# Fitting a minibinder to NusB

How does a small protein hold on to a surface that mixes oily side chains with polar and charged ones? Burying nonpolar groups is generally favorable, but polar groups that lose their water need new partners. A largely helical site on the transcription antitermination protein NusB, from Rhodospirillaceae, poses this problem to a 67-residue minibinder.

The target sequence: MTFKIKSERMGMAQTQGKGERQVRSAAARLAAVQALYSLDVGEGSVEELVRAFMNGAVGGYTMVDVPDPAGIFDPTETRTELEPPDGELFCQLVRGAAAERARLDEVIQATLSSDWPWERLEALVRAILRAGVYELLERPRTPPKVAIKEYVDIALAFYSGPETKLVNALLDRVARSARPEAFGTKAG

The starting binder: PPTLEEVREALRDQPIEVGGQPVPAGFAENAMADPDDPDPRVVLVEVFYFDFAAGRFRRRRVRVRLP

Co-folded model of the target and the binder:
Amino acid sequence: MTFKIKSERMGMAQTQGKGERQVRSAAARLAAVQALYSLDVGEGSVEELVRAFMNGAVGGYTMVDVPDPAGIFDPTETRTELEPPDGELFCQLVRGAAAERARLDEVIQATLSSDWPWERLEALVRAILRAGVYELLERPRTPPKVAIKEYVDIALAFYSGPETKLVNALLDRVARSARPEAFGTKAG
Amino acid sequence: PPTLEEVREALRDQPIEVGGQPVPAGFAENAMADPDDPDPRVVLVEVFYFDFAAGRFRRRRVRVRLP
């Protein structure tokens, strides 16, 4: 029972207080973070991942339980239906963040505190930051506090330590620099 | 037996291979000793992840050897 809490926070718990568009956006961001991670640590390509995602997202699909390679089916696993991810958001995040990777890494490194040397960041943390920074810089229609909250929620699903505070602080600093009017709505 | 947090930390710099794709260790939701393997570095890990070949989120249990 307790071992399912974080996955439910990522997919279902994130969606419980949101409309259908926000559910689809959250799923797209999570899938994009995983894609950027895979590009960082694996040998896949952007277009292979985008093509595979779009093939799966085209039809009405649901998440289904799949027996693991050991053949053990966890009886607490249930069929979970998720709204299809927002394909436009997924593709823009993955293509854009991968194309701008060097620029995004420069922004992240310039924003990191000395407590967080770039070389010590986990690949998943880098993927979250790349997607988050890209969205803050390149998707102005998303309110910055909404975008920050979404990527902090992704980090909370994976980390109970200081990484979530890092993600929040870094994205907040980037957003305030890139979108100051959104934080100083009273003062600009 | 190692805790989930210890497993995630041990694998922080290497992916978990699930269905032929690399998945971050942070996607692990549970970890337990493998009752069929006496090596304490071999664990069973339950992973919630997006399966790109299938185009959907999935949950799988996989055997992982910790470094």
């Amino acid at each position: 029972m307790t071992f399912k809490i974080k996955s439910e926070r990522m997919g279902m718990a994130q969606t419980q207080g949101k409309g259908e568009r926000q559910v689809r956006s959250a799923a797209a961001r999570l899938a994009a973070v995983q894609a950027l991670y895979s590009l960082d640590v694996g040998e896949g390509s952007v277009e292979e991942l985008v093509r595979a995602f779009m093939n799966g997202a085209v039809g009405g699909y649901t998440m289904v339980d799949v027996p693991d390679p050991a053949g053990i089916f966890d009886p607490t696993e249930t069929r979970t239906e998720l709204e299809p991810p927002d394909g436009e958001l997924f593709c823009q995040l993955v293509r854009g963040a991968a194309a701008e990777r060097a620029r995004l890494d420069e922004v992240i490194q310039a924003t990191l505190s000395s407590d967080w040397p770039w070389e010590r960041l986990e690949a998943l943390v880098r993927a979250i930051l790349r997607a988050g920074v890209y969205e803050l810089l390149e998707r102005p229609r998303t309110p910055p506090k909404v975008a920050i909250k979404e990527y902090v929620d992704i980090a909370l699903a994976f980390y109970s330590g200081p990484e979530t505070k890092l993600v929040n602080a870094l994205l907040d600093r980037v957003a305030r620099s890139a979108r100051p009017e959104a934080f100083g709505t009273k003062a600009g | 037996p190692p805790t989930l947090e210890e497993v995630r930390e041990a694998l922080r710099d290497q992916p978990i291979e699930v269905g032929g794709q690399p998945v971050p260790a942070g996607f692990a939701e549970n970890a337990m000793a493998d009752p069929d393997d006496p090596d304490p570095r071999v664990v069973l890990v339950e992973v919630f992840y997006f399966d790109f070949a299938a185009g959907r989120f999935r949950r799988r249990r996989v055997r992982v050897r910790l470094p």

Nothing here is measured in a lab; both the structures and the verdicts are computed predictions. Each round mutates the template, meaning the best binder so far, beginning with the starting sequence.

## 1. R8->E and V23->W

Is the variant with R8->E and V23->W predicted to improve on the template? No, it is a step backward, and both mutations are dropped.

In the binder's first helix, R8 hydrogen-bonds to the backbone of target F158, while binder V23 only brushes target Q34 and Y37. The variant cannot be placed reliably. Losing a hydrogen-bond donor or adding tryptophan's bulk could each be responsible.

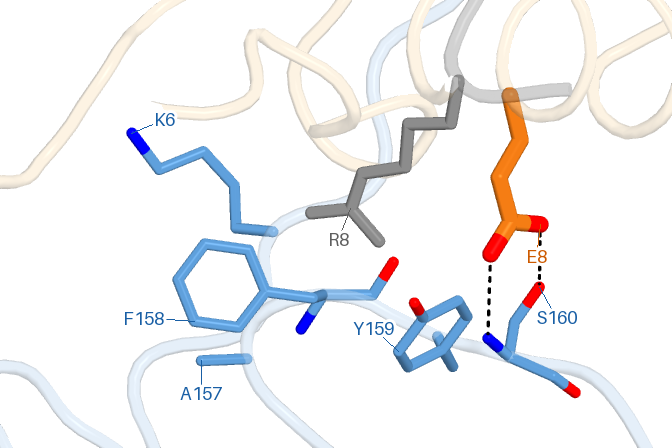
R8->E near target K6, F158 and Y159, with the old side chain gray, the new one orange and target residues blue. The close-ups each come from a single predicted structure, whose polar contacts are dashed; some don't hold up in repeat predictions, and the text doesn't count them.

## 2. R59->N

How is the R59->N variant expected to bind compared with the template? About equally well, so the template stays.

On the binder's fifth strand, R59 lies near another positive charge, target K4. Asparagine removes that pairing but finds no lasting partner, and the binder shifts. The repulsion apparently costs little.

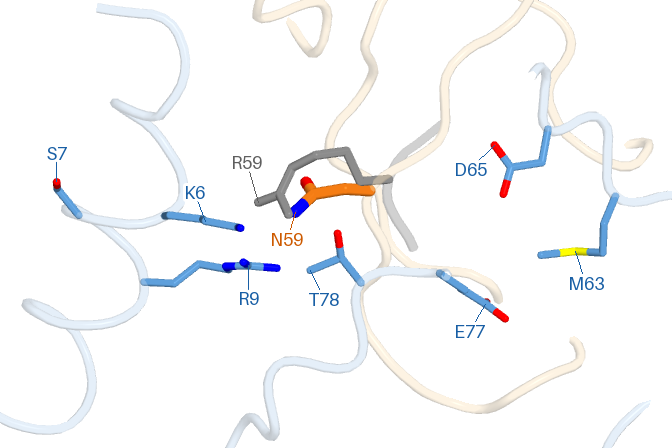
R59->N with target K6, S7, R9 and D65.

## 3. F52->W

Which way does predicted affinity move with F52->W? Downward, so F52 remains.

From a binder loop, F52 nestles against target Q34, A35, L49 and F90. With tryptophan, no dependable bound arrangement emerges. Both rings are aromatic, which suggests that this mostly nonpolar patch is selective about shape.

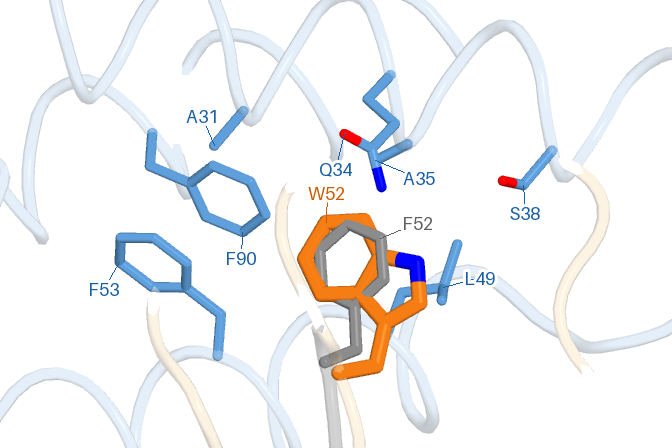
F52->W among target Q34, A35, L49 and F90.

## 4. R12->L and F48->V

Are R12->L and F48->V together a predicted improvement? No, the result is roughly equal, and neither is kept.

Binder R12, in a loop, forms a salt bridge with target E122, and binder F48, on the fourth strand, rests against target M63. Neither replacement holds a contact. The binder moves, bringing its D13 near the similarly charged target E122. The two lost interactions seem dispensable in this setting.

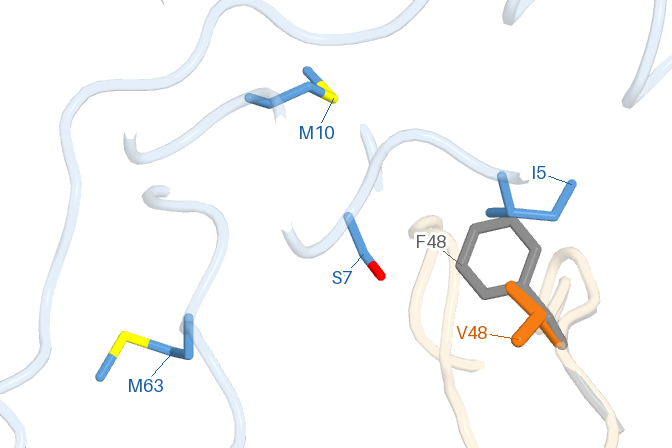
F48->V beside target I5, S7, M10 and M63.

## 5. F52->L

How does modelled binding with F52->L compare with the template's? It is weaker, and the mutation is discarded.

Leucine offers target Q34, A35, L49 and F90 a smaller, branched group in place of a flat ring, and the binder's position becomes uncertain. Since tryptophan also loses, greasiness alone probably cannot replace phenylalanine's fit.

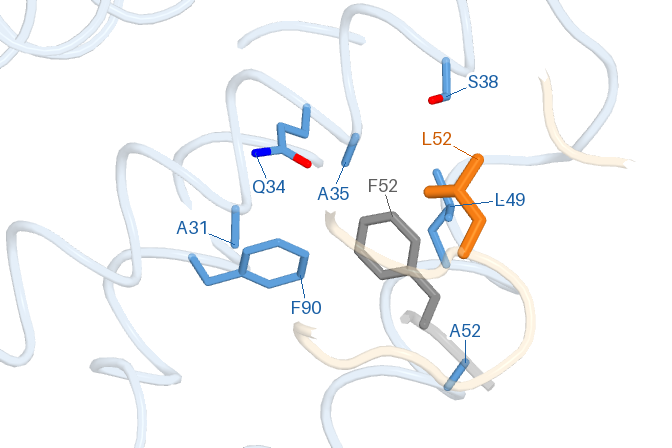
F52->L with target Q34, A35, L49 and F90.

## 6. F48->N and F50->L

Where do F48->N and F50->L take predicted affinity? Far downward, leaving the template unchanged.

Both sit on the binder's fourth strand. F48 meets target M63, while F50 lies against target A31 and F53 and makes a backbone hydrogen bond to target Q34. The variant has no trustworthy placement. Round 4 tolerates a change at F48, casting suspicion on F50->L, but polar asparagine may do harm that valine does not.

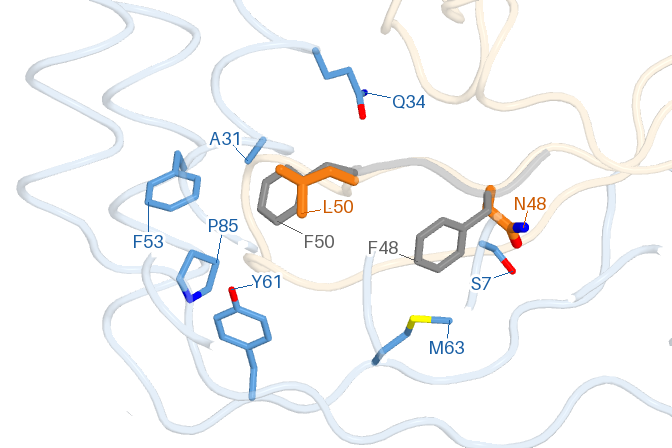
F48->N and F50->L laid onto the template's pose, near target A31, Q34, F53 and M63.

## 7. R12->E and A54->I

Does the prediction favor R12->E with A54->I over the template? Yes, this is an improvement, and the variant becomes the template.

In a binder loop, A54 only grazes target G56, whereas the larger I54 packs against target M63. Binder E12 gives up the salt bridge to target E122, and as the pose shifts, binder D13 settles against E122 despite their like charges. The added nonpolar contact may outweigh that cost, but neither mutation is tested alone.

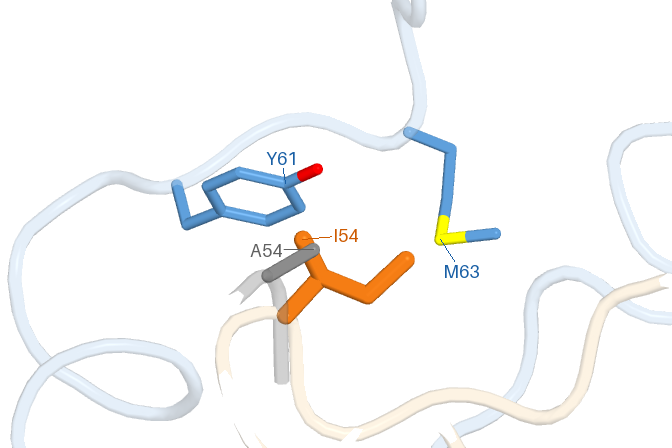
A54->I next to target Y61 and M63.

## 8. G26->W

How well should the G26->W variant bind relative to the template? Far more weakly, by prediction, so it is set aside.

Binder G26 lies in a loop that skims target F3, K6 and F158. Tryptophan puts the largest side chain where there was none, and no convincing complex results. It probably needs more room than this spot offers.

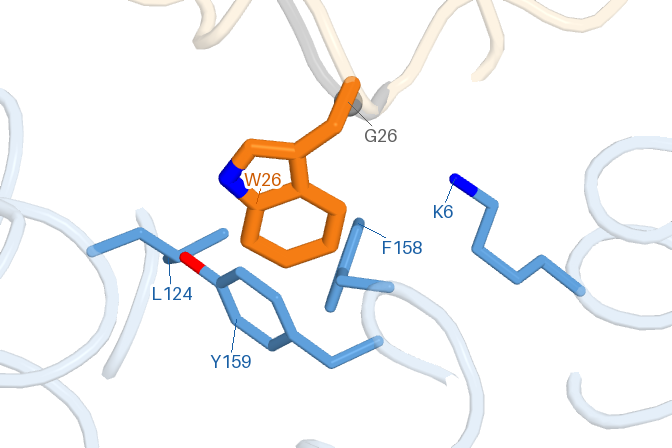
G26->W laid onto the template's pose, with target K6, L124, F158 and Y159.

## 9. R58->E

In which direction does R58->E move computed affinity? Downward, and the template keeps R58.

This arginine, on the binder's fifth strand, forms a salt bridge with target D65. Glutamate would turn attraction into repulsion, a plausible cause, although the variant's structure is too uncertain to show it.

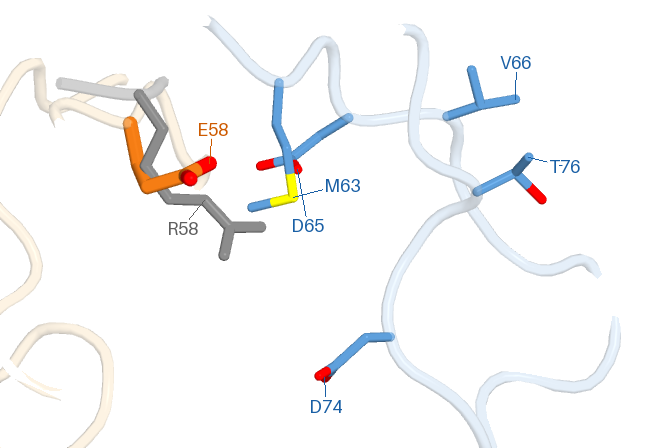
R58->E near target M63, D65 and D74.

## 10. F57->I

Is F57->I expected to improve on the template? No, it is a large step backward and is rejected.

From the binder's fifth strand, F57 covers target A27, L30 and A31. The isoleucine variant cannot be positioned with confidence. Small alanines leave space on a helix face that a broad ring may fill better than a short, branched chain.

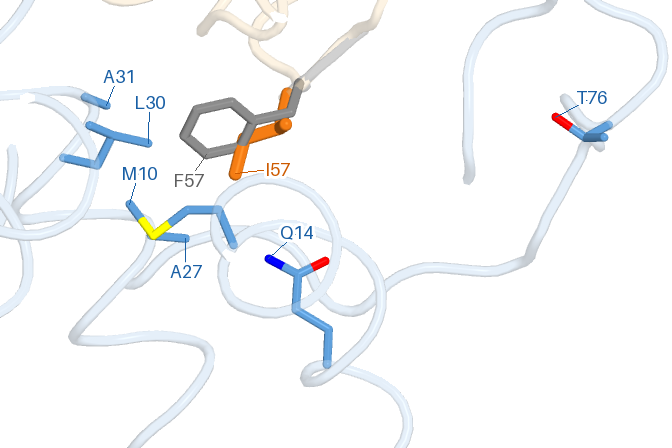
F57->I with target A27, L30 and A31.

## 11. L4->V and F52->N

How does predicted binding with L4->V and F52->N compare with the template's? It is far weaker, so neither carries forward.

Binder L4, in the first helix, has no persistent target contact, whereas binder F52 meets target Q34, A35, L49 and F90. The variant's placement is unresolved. Putting a polar amide into that patch is the likelier cause, given the other F52 losses, though L4->V may contribute.

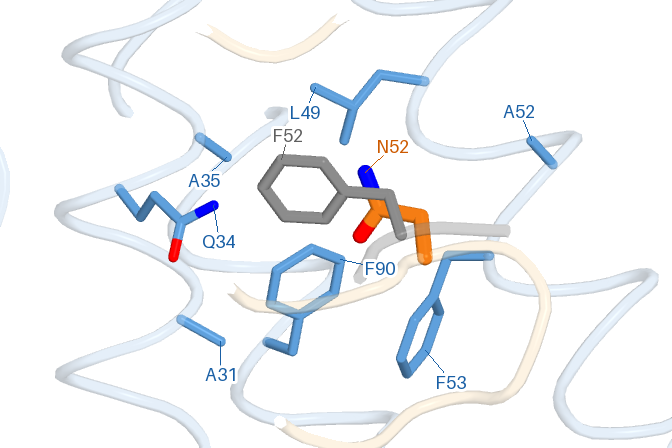
F52->N laid onto the template's pose, among target Q34, A35, L49 and F90.

## 12. E29->Q and R61->H

Which way does expected affinity go with E29->Q and R61->H? Steeply downward, and the template stands.

On the binder's third strand, E29 leans on target F3 and hydrogen-bonds to target S7. Binder R61 by now hardly reaches target D68. No reliable pose is found for the variant. Neutral glutamine may accept the hydrogen bond less well, but the two mutations' effects cannot be separated.

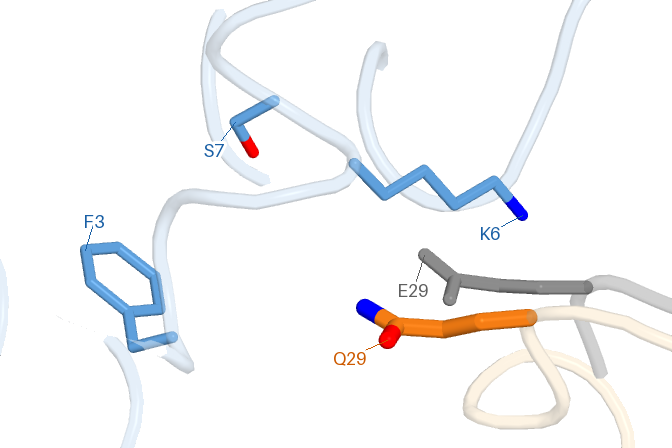
E29->Q beside target F3, K6 and S7.

## 13. F50->Y and R59->N

Is the pairing of F50->Y and R59->N predicted to beat the template? Yes, by a wide margin, and both enter the template.

Binder Y50 retains the packing against target A31, F53 and P85 and the backbone hydrogen bond to target Q34. Binder N59 loses the hydrogen bond that R59 now makes to target S7. Elsewhere, target Q34 gains a hydrogen bond from binder Q21 and packing from binder V23, while binder F52 trades target Q34 and A35 for F53.

R59->N alone is neutral in round 2, which hints at a role for tyrosine, but that test uses a different template. The new hydroxyl has no evident partner, so the contacts do not fully explain the gain.

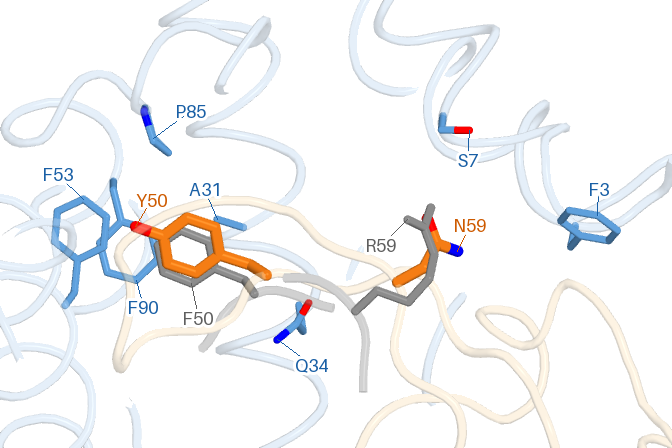
F50->Y and R59->N with target S7, A31, Q34, F53 and P85.

## 14. F27->M

How is the F27->M variant modelled to bind compared with the template? Far more weakly, so F27 stays.

In this binder loop, methionine reaches target Q34 and F158 just as phenylalanine does. Yet the pose shifts: binder Q21 and V23 lose their hold on target Q34, binder F52 swaps target A52 for A35, and binder D13 meets target A123. A rigid ring may brace the interface better than a flexible chain.

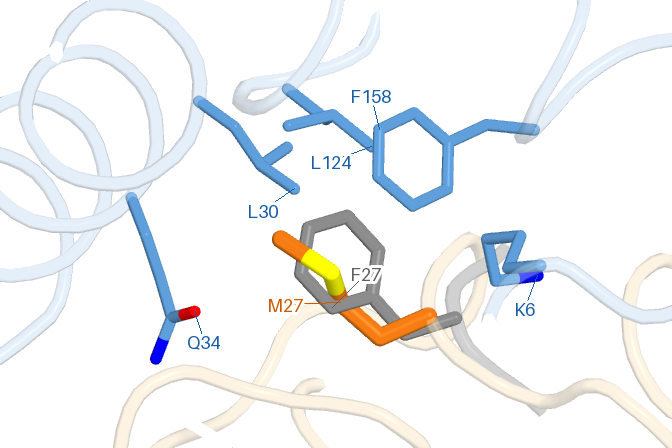
F27->M among target L30, Q34, L124 and F158.

## 15. L4->Y and N30->S

Where does predicted affinity move with L4->Y and N30->S? It stays about where it is, and neither is adopted.

Binder L4 just brushes target T2, while Y4 packs against target K6. On the binder's third strand, N30 has no stable contact and S30 only grazes target F3. Extra contact at these positions seems to add little.

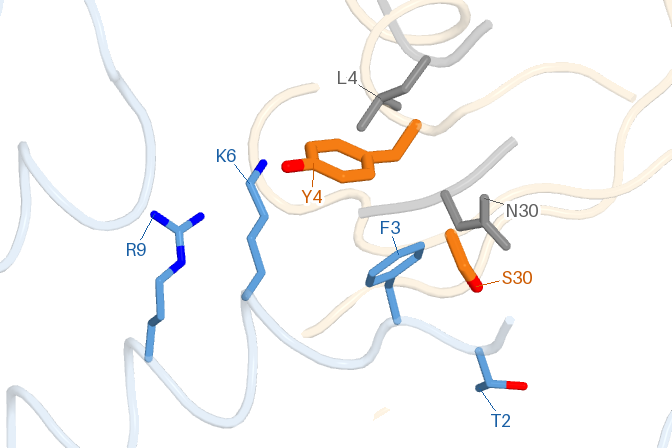
L4->Y and N30->S near target T2, F3, K6 and R9.

## 16. G26->A

Does G26->A make a predicted improvement on the template? Yes, and the mutation carries forward.

Binder G26 makes a backbone hydrogen bond to target K6 in the template. A26 instead lightly touches target L124, F158 and Y159, while binder Q21 and V23 lose their interactions with target Q34. A methyl group may fill a small nonpolar gap that cannot take tryptophan. Those Q34 interactions also vanish in round 14, so their loss alone is unlikely to explain that setback.

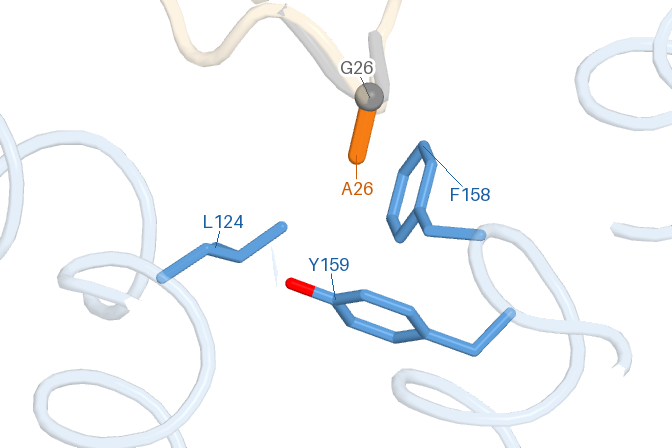
G26->A facing target L124, F158 and Y159.

## 17. F27->L

How does computed binding with F27->L compare with the template's? It is far weaker, and the mutation is dropped.

Binder F27 spans target Q34, L124 and F158, but leucine misses L124. The binder shifts, pressing its A26 against target Y159 and drawing its Y50 off target P85. As with methionine, a nonpolar chain seems unable to stand in for the ring.

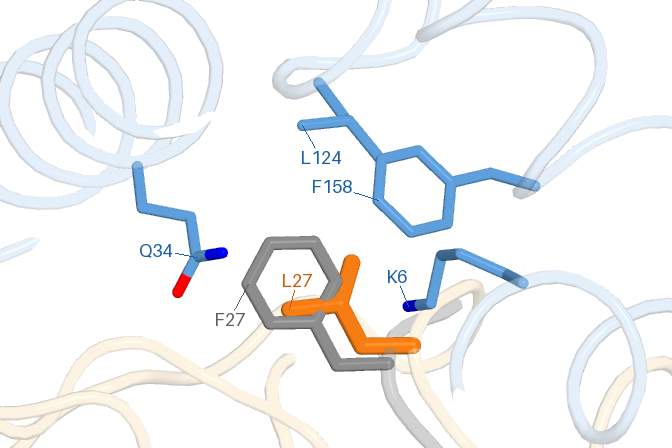
F27->L with target K6, Q34, L124 and F158.

## What NusB asks of a binder

The best design comes from round 16 and carries R12->E, G26->A, F50->Y, A54->I and R59->N. It is predicted to bind far better than the start, with a confidently modelled interface.

Its sequence: PPTLEEVREALEDQPIEVGGQPVPAAFAENAMADPDDPDPRVVLVEVFYYDFAIGRFRNRRVRVRLP

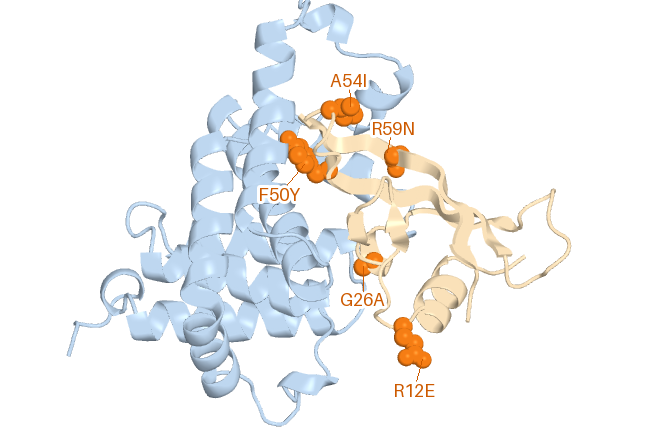
The final complex, with the target pale blue, the binder pale orange and side chains that differ from the start as orange spheres.

The predictions favor an interface carried by well-fitted aromatic rings. Binder F27 covers target Q34, L124 and F158; binder F52 meets target L49, A52, F53 and F90; and binder F57 lies over target A27, L30, A31 and L82. Phenylalanine beats every alternative tried at these positions. At binder position 50, facing target A31, F53 and P85, tyrosine is favored in combination with N59.

Around these rings, the predictions favor a small alanine at binder position 26, and I54 together with E12. They also support keeping binder R8 and E29, which hydrogen-bond to target F158 and S7 respectively, though that evidence comes from paired mutations. Binder positions 4, 12, 30, 48 and 59 tolerate at least some change.

The modelled outcomes argue against replacing the central rings with aliphatic or small polar side chains, putting tryptophan at binder position 26 or 52, and reversing the charge of binder R58.